User: Which surface of the target, a DUF3876 domain-containing protein from Bacteroidales, does this antibody Fv cover?

Target: MKRKINHPNTPRLMKRIKKDYLFFNLFSIVGTWESINLNPTVIIYRNDKEYLLSIIYVSETTKQASPATYEIQQDGSQYFIATASKRLYVDYDSAKDVLSISSLGDYLRN

Starting Fv: VH: QVQLVQSGAEVKKPGASVKVSCKASGYTGKKQLIHWVRQAPGQGLEWMGYILPRKGFTKYNEKFRGKATMTSDTSASTAYMELSSLRSDDTAVYYCARADLKSRSFAYWGQGTTVTVSS VL: DIVMTQSPSTLSASVGDRVTITCKASQDVRKYVAWYQQKPGKAPKLLISDATTLESGVPSRFSGSGSGTEFTLTISSLQPDDFATYFCQQFLDMPTTFGQGTKLEIK

The predicted pose of the binder on its target:
């Protein structure tokens, strides 16, 4: 048999993970998040293989909760949700445990 | 009640830096933010960002990223804003402000700090 | 960023007049608009929060209305102390943004 030596043992891409921005595991942000900007409560949870983000609107007249639920998606090294009008990017400061959602602002959890 | 007392007026040359202080009385809760607002002479109000003193977390208006640095000293109940690489168009009154506990509206304002940048 | 556009930019009026200042948001901001009064050399003073809520100590001749994208500040009977500059602010989205101001001058 003519053994073809195809691509000698070239080292694979370096294992060092290089990030151009803060990257975090979505599991790290699962929970109930209260806005420090008085926006609606945000709940982040896992549904099978998807991470979902629900913004919990509460009617001032009926007191009924009206969730708007989005799948957290990834665009390169950024996480986002796609609303009808625009993308909102989801960031997390692991050192301070602060969630940030674009123009909605910043969130704390218990 | 809540009071915000700022440091006095500053006159600086281009290229210098300035650090404005804002001492908050009645400053307690972990969600209490100190906001910074700029007003250039004869101009409107521009939000610069805020600091959450309990965590040292800052959010900047992108316009002021790299220009302003917000810090706090919780033991002194004081927030700071430093402006770097001053230019003549940084001449403005700088306010600190705080929202009411139940509202995001700025119910409490410092007296303002005039920063003048001239050669 | 949500743009807040005030009209008029300058308003001349007499004591006793009813005046209305309008603020339009480039996007729906629901009820999350505040109104401020500012006199020369002074910090802004909060008048109205959440579009319609009068702040404690603010005279009842001041009122706010609107939701969504259009908001008004009304002074039902203008007093000498009311000549100042007025700003609206949306605080739904970050960055929070102010209107350019309306200067209310004596006629």
């Amino acid at each position: 048999m003519k053994r073809k030596i195809n691509h000698p043992n070239t080292p694979r891409l370096m294992k060092r993970i290089k990030k151009d921005y803060l990257f975090f595991n979505l599991f790290s942000i699962v929970g109930t998040w209260e806005s420090i900007n008085l926006n609606p409560t945000v709940i982040i949870y896992r549904n099978d293989k998807e991470y979902l983000l629900s913004i919990i609107y509460v009617s001032e007249t009926t007191k009924q909760a009206s969730p708007a639920t989005y799948e957290i998606q990834q665009d390169g090294s950024q996480y986002f949700i796609a609303t009808a009008s625009k993308r909102l990017y989801v960031d997390y400061d692991s050192a301070k445990d602060v969630l940030s959602i674009s123009s909605l602002g910043d969130y704390l959890r218990n | 009640q809540v009071q915000l007392v700022q440091s006095g007026a500053e006159v600086k040359k281009p290229g210098a830096s300035v650090k404005v202080s804002c001492k908050a009385s009645g400053y307690t809760g972990k969600k209490q933010l100190i906001h910074w607002v700029r007003q250039a002479p004869g101009q409107g109000l521009e939000w610069m960002g805020y600091i959450l003193p309990r965590k040292g977390f800052t959010k900047y208006n992108e316009k002021f990223r790299g220009k302003a640095t917000m810090t706090s000293d919780t033991s002194a109940s004081t927030a700071y804003m430093e402006l770097s690489s001053l230019r003549s168009d940084d001449t403005a009154v700088y306010y600190c402000a705080r929202a009411d506990l139940k509202s995001r509206s700025f119910a409490y304002w410092g007296q303002g700090t005039t920063v003048t940048v001239s050669s | 960023d949500i743009v807040m556009t005030q009209s008029p930019s300058t308003l001349s009026a007499s004591v006793g007049d009813r005046v209305t200042i309008t603020c339009k948001a480039s996007q729906d901001v629901r009820k999350y608009v505040a109104w401020y009064q500012q006199k020369p050399g002074k910090a802004p003073k909060l008048l109205i929060s959440d579009a319609t809520t009068l702040e404690s100590g603010v005279p009842s001749r001041f009122s706010g209305s609107g939701s969504g994208t259009e908001f008004t500040l009304t002074i039902s009977s203008l007093q000498p102390d009311d000549f100042a500059t007025y700003f609206c602010q949306q605080f739904l989205d970050m960055p929070t943004t102010f209107g350019q101001g309306t200067k209310l001058e004596i006629k």

Advisor: It covers the loop from I36 to N39, strand residues including V98, D106 and L108, and the loop residues K86, K96 and S103. Every structure and binding outcome here is computed, not measured. Numbering is sequential along each chain. Binder residues carry HC (heavy chain) or LC (light chain), and unlabelled residues are the target's. Each mutant is compared with the parent sequence, the best design so far, which only an improvement replaces.

User: HC R104 rests against N37 and L38 and hydrogen-bonds to their backbones and to N39. What happens to affinity with R to N at position 104?

Advisor: Predicted affinity falls. Asparagine keeps the packing and the N37 bond, but is probably too short to bond with L38 and N39.

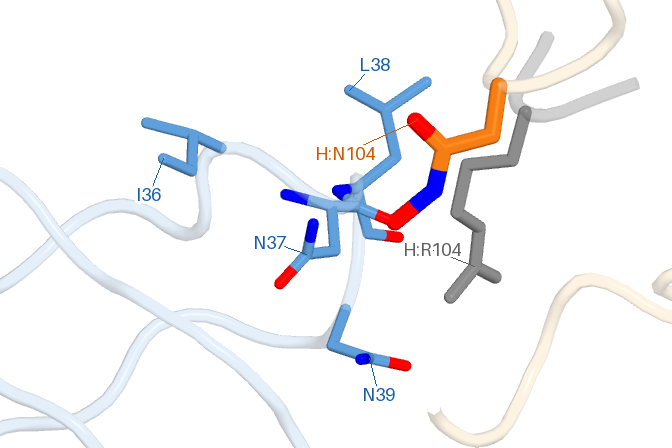
R to N at HC position 104 near N37, L38 and N39, with the old side chain gray, the new orange and target residues blue. Each close-up shows one of several predicted models, with close polar atoms joined by dashes; the text goes by what most predictions agree on, which may be fewer bonds.

User: HC L33 touches I36. Does L to Y at position 33 hurt binding?

Advisor: Yes, it hurts predicted binding badly. Tyrosine adds hydrogen bonds to N37 and D106, but HC K31 loses its bond to S35 and packing loosens elsewhere, suggesting that the ring displaces its neighbours.

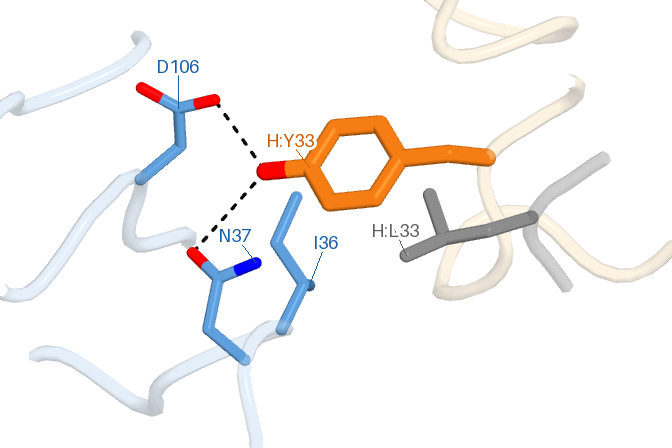
L to Y at HC position 33, with I36, N37 and D106.

User: HC A99 has no stable target contact. Does A to R at position 99 improve binding?

Advisor: Yes, in the prediction. Arginine hydrogen-bonds to the N37 backbone, and HC R104 gives up packing against N37 while HC A99's replacement is joined there by LC M94. The added reach probably helps, and the substitution enters the parent sequence.

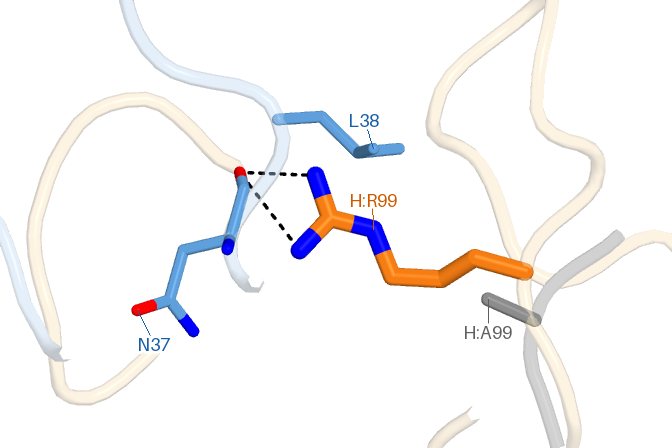
A to R at HC position 99, with N37 and L38.

User: HC Y50 touches I36 and N37 and hydrogen-bonds to N37 and D106, while HC R104 touches L38. Does Y to S at position 50, with R to Q at position 104, reduce the hold on the target?

Advisor: Yes, the predicted hold is greatly reduced, and no reliable binding arrangement emerges. Losing tyrosine's contacts is a plausible cause, but either substitution could contribute.

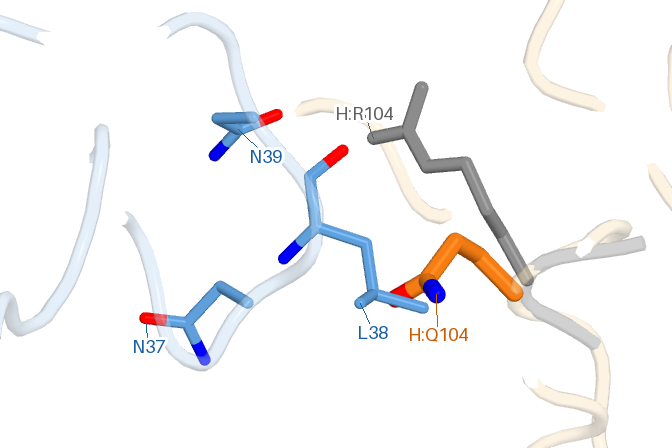
R to Q at HC position 104, overlaid on the parent pose near N37, L38 and N39.

User: HC K31 touches I36, and HC F57 lies against K96, V98 and D106. What affinity change is expected for K to D at position 31 with F to M at position 57?

Advisor: A large predicted decrease. Aspartate leaves I36, methionine touches V98 and L108, and HC K55 loses its K96 bond. Both patches seem disturbed, so the blame cannot be divided.

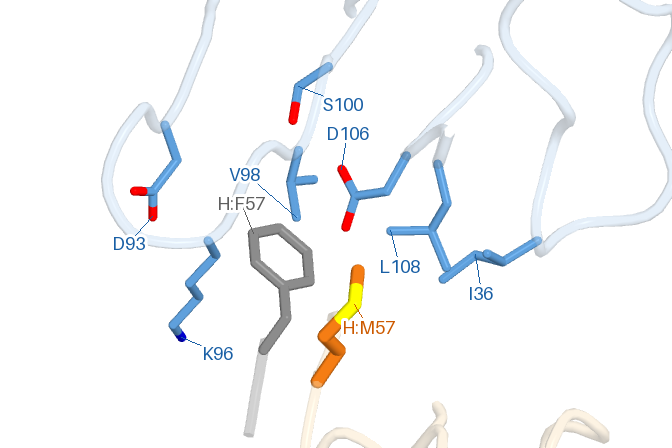
F to M at HC position 57, with K96, V98, D106 and L108.

User: Is Y to W at HC position 50, where tyrosine meets I36, N37 and D106, harmful or helpful?

Advisor: Very harmful in the prediction, which cannot place the binder with confidence. Tryptophan is bulkier and lacks the hydroxyl, so it probably cannot reproduce tyrosine's fit.

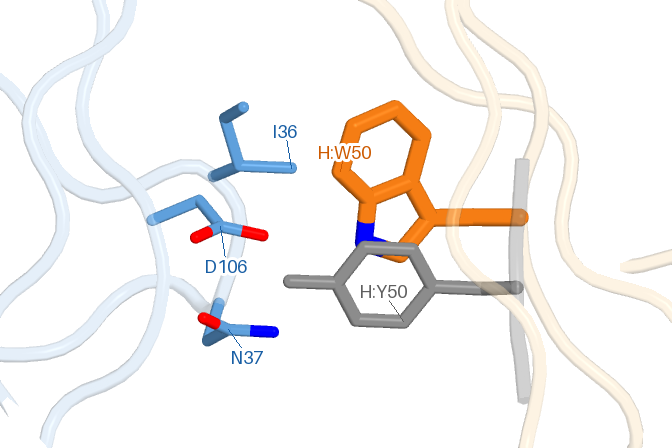
Y to W at HC position 50, with I36, N37 and D106.

User: LC T96 makes no consistent contact. What happens to affinity with T to Y at position 96?

Advisor: Predicted affinity holds steady. Tyrosine only grazes N37, apparently too lightly to matter, so threonine stays.

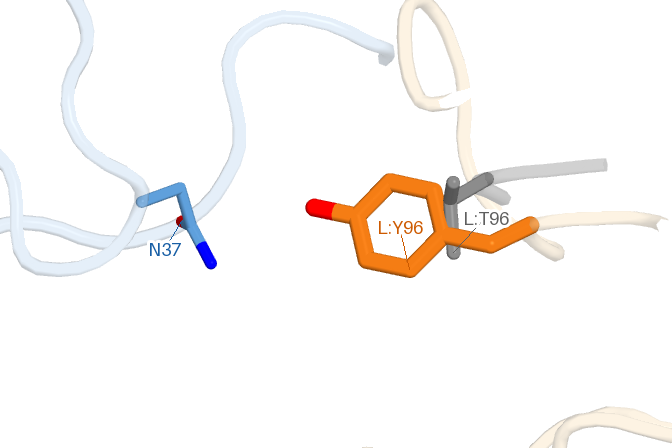
T to Y at LC position 96, with N37.

User: LC F91 has no lasting contact, while LC D93 forms a salt bridge with K86 and touches S103. Does F to N at position 91, with D to E at position 93, hurt binding?

Advisor: No, it helps predicted binding, and both substitutions join the parent sequence. Glutamate keeps aspartate's partners, asparagine makes no stable contact, and LC M94 leaves N37. These contacts don't explain the gain, and neither substitution can be credited alone.

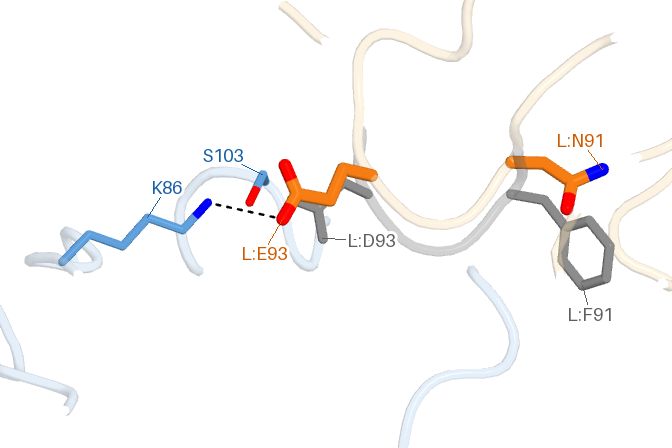
F to N at LC position 91 and D to E at LC position 93, with K86 and S103.

User: HC K55 bonds to the K96 backbone and touches L108, and HC L101 brushes L38. Does K to R at position 55, with L to G at position 101, improve binding?

Advisor: No, it makes predicted binding worse. Arginine keeps lysine's contacts and adds a bond to the D97 backbone, while glycine still brushes L38. The contacts offer no explanation, though glycine might loosen its loop.

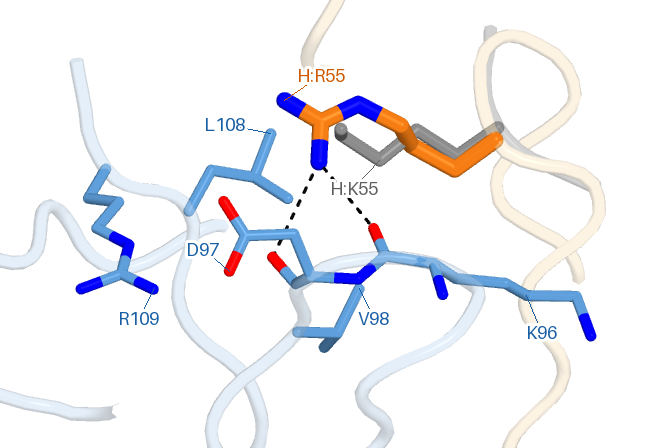
K to R at HC position 55, with K96, D97 and L108.

User: HC F57 covers K96, V98 and D106, and HC S103 grazes L38. Does F to W at position 57, with S to R at position 103, weaken the hold?

Advisor: Yes, the modelled hold is much weaker. Arginine gains a salt bridge with E60, but tryptophan trades D106 for L108, and the bonds from HC Y50 to D106 and HC K55 to K96 disappear. That disruption probably outweighs the new bridge.

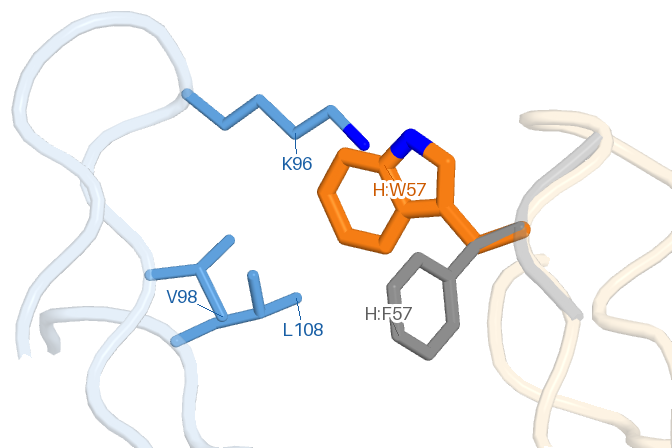
F to W at HC position 57 near K96, V98 and L108, with the parent overlaid on the new pose.

User: HC R104 now touches L38 and bonds to its backbone and to N39. What affinity change is expected for R to K at position 104?

Advisor: None to speak of is predicted, so arginine stays. Lysine keeps the L38 packing and N39 bond, shifting its backbone bond to N37. Another long, positive donor apparently serves equally well.

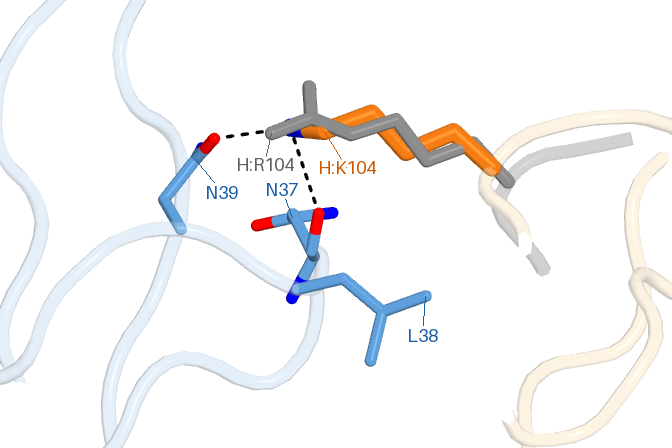
R to K at HC position 104, with N37, L38 and N39.

User: Is F to Y at HC position 57, which rests on K96, V98 and D106, harmful or helpful?

Advisor: Neither; it is predicted to be roughly neutral, and phenylalanine remains. Tyrosine preserves the packing and bonds to S100 and D106, perhaps only repaying the cost of stripping water from those groups.

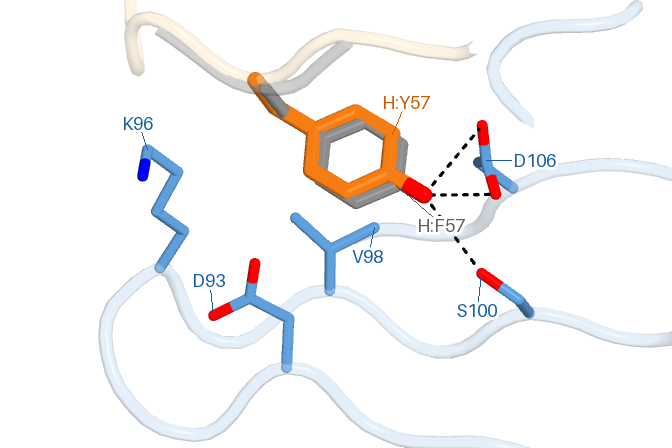
F to Y at HC position 57, with K96, V98, S100 and D106.

User: Against those same three residues, what happens to affinity with F to W at HC position 57 alone?

Advisor: Predicted affinity falls sharply, with no dependable pose. Tryptophan is thus damaging by itself, probably because its double ring is too large for this site.

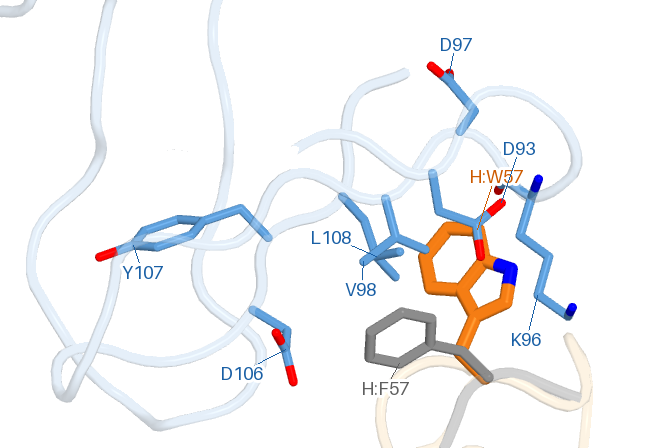
F to W at HC position 57, overlaid on the parent pose near K96, V98 and D106.

User: HC L101 only skims L38. Does L to I at position 101 hurt binding?

Advisor: No, predicted binding is essentially unchanged, and leucine stays. Isoleucine skims L38 too, so branching seems unimportant here.

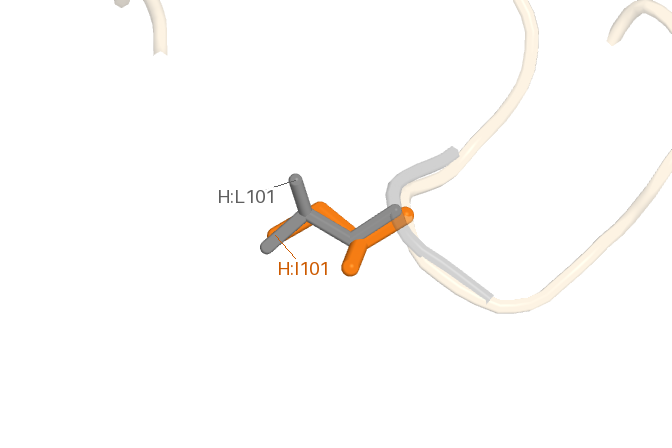
L to I at HC position 101, with no target residue close enough to draw.

User: HC L33 touches I36, and HC S103 brushes L38. Does L to Y at position 33, with S to T at position 103, improve binding?

Advisor: No, it makes predicted binding far worse. Both contacts persist, but HC K31 leaves I36 and HC Y50 loses its N37 bond. Crowding by tyrosine is the likelier cause, given its effect alone.

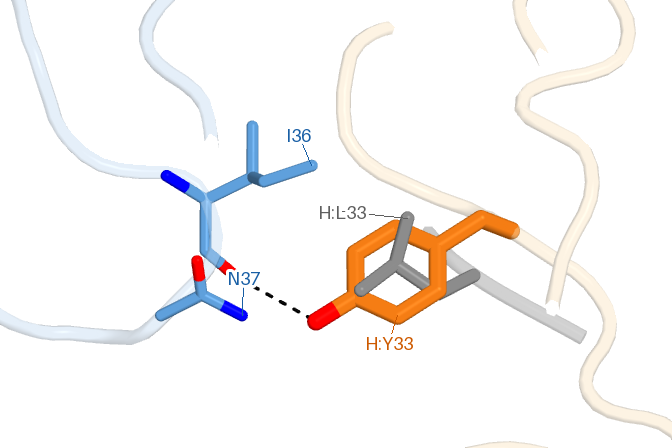
L to Y at HC position 33, with I36 and N37.

User: HC R104 bonds to N39 and the L38 backbone. Does R to Y at position 104 reduce the hold?

Advisor: Yes, the computed hold is greatly reduced. Tyrosine touches N37 and L38 and bonds to N37, but loses both earlier bonds. A rigid, neutral ring seems a poor match for this loop.

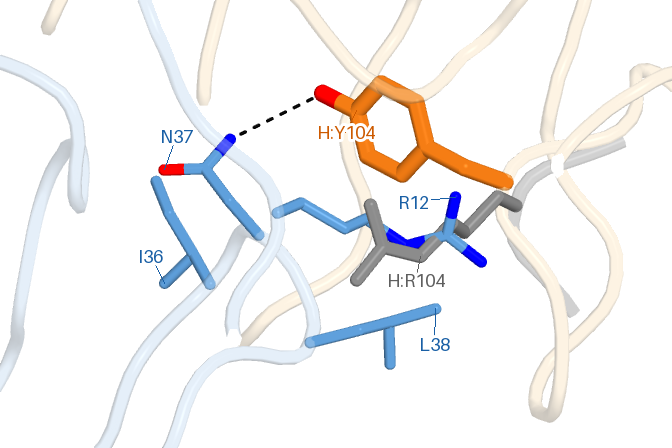
R to Y at HC position 104 near I36, N37 and L38, with the parent overlaid on the new pose.

User: HC Y50 lies against I36 and bonds to N37 and D106. What affinity change is expected for Y to R at position 50?

Advisor: A large predicted decrease. Arginine forms a salt bridge with D106 but gives up I36 and N37. Charge pairing apparently cannot replace a ring that engages both loop and strand.

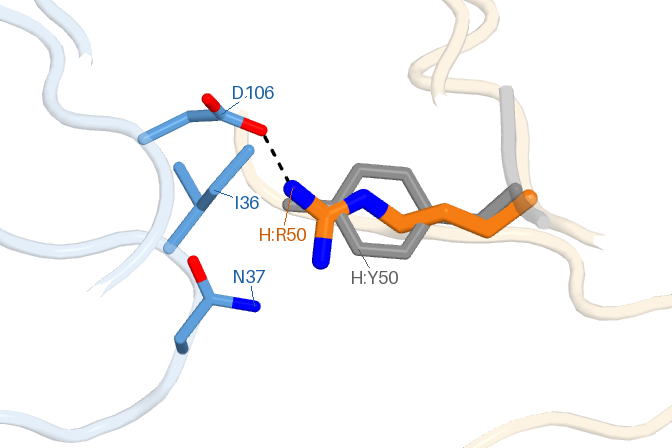
Y to R at HC position 50, with I36, N37 and D106.

User: HC K55 meets the K96 backbone and L108, and HC K59 forms a salt bridge with D106. Is K to Y at both positions 55 and 59 harmful or helpful?

Advisor: Very harmful by prediction, leaving no trustworthy pose. Lost charge and added bulk may both matter, and neither substitution is isolated.

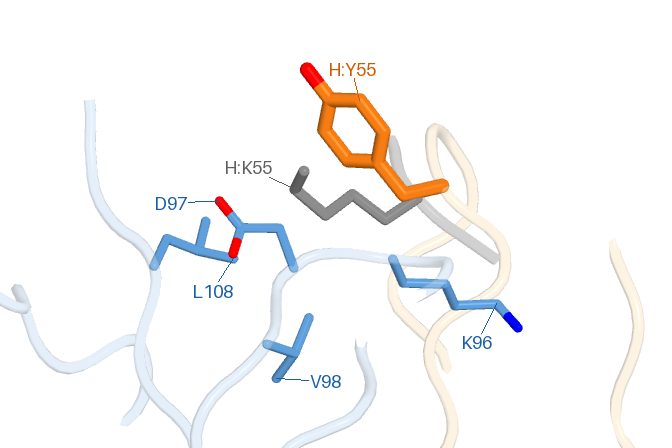
K to Y at HC position 55, overlaid on the parent pose near K96, D97, V98 and L108.

User: Which design comes out best, and what does this target want?

Advisor: The best carries A to R at HC position 99, F to N at LC position 91 and D to E at LC position 93. Its predicted binding is far better than the starting design's, with a confidently modelled interface.

Best design: VH: QVQLVQSGAEVKKPGASVKVSCKASGYTGKKQLIHWVRQAPGQGLEWMGYILPRKGFTKYNEKFRGKATMTSDTSASTAYMELSSLRSDDTAVYYCARRDLKSRSFAYWGQGTTVTVSS VL: DIVMTQSPSTLSASVGDRVTITCKASQDVRKYVAWYQQKPGKAPKLLISDATTLESGVPSRFSGSGSGTEFTLTISSLQPDDFATYFCQQNLEMPTTFGQGTKLEIK

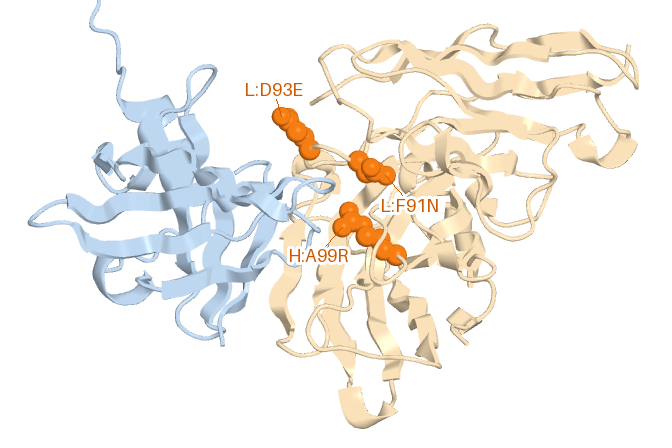
The final complex, with the target pale blue, the binder pale orange and the changed side chains as orange spheres.

The predictions favor tyrosine at HC position 50, linking I36, N37 and D106, with HC L33 and HC K31 also against I36. Over K96, V98 and D106 they favor phenylalanine or tyrosine at HC position 57, flanked by HC L52 on L108, HC K55 at the K96 backbone and HC K59 paired with D106. HC position 104 suits arginine or lysine for L38 and N39. An acidic side chain at LC position 93 pairs with K86, while LC M94 bonds to S103 backbone to backbone.

They also favor HC R99, although its N37 bond is not a steady feature of the final model, and LC N91 together with LC E93. They disfavor tryptophan at HC positions 50 and 57, arginine at HC position 50, tyrosine at HC positions 33 and 104, and asparagine at HC position 104. On this surface, an extra hydrogen bond or salt bridge is unlikely to pay if it unsettles the existing fit.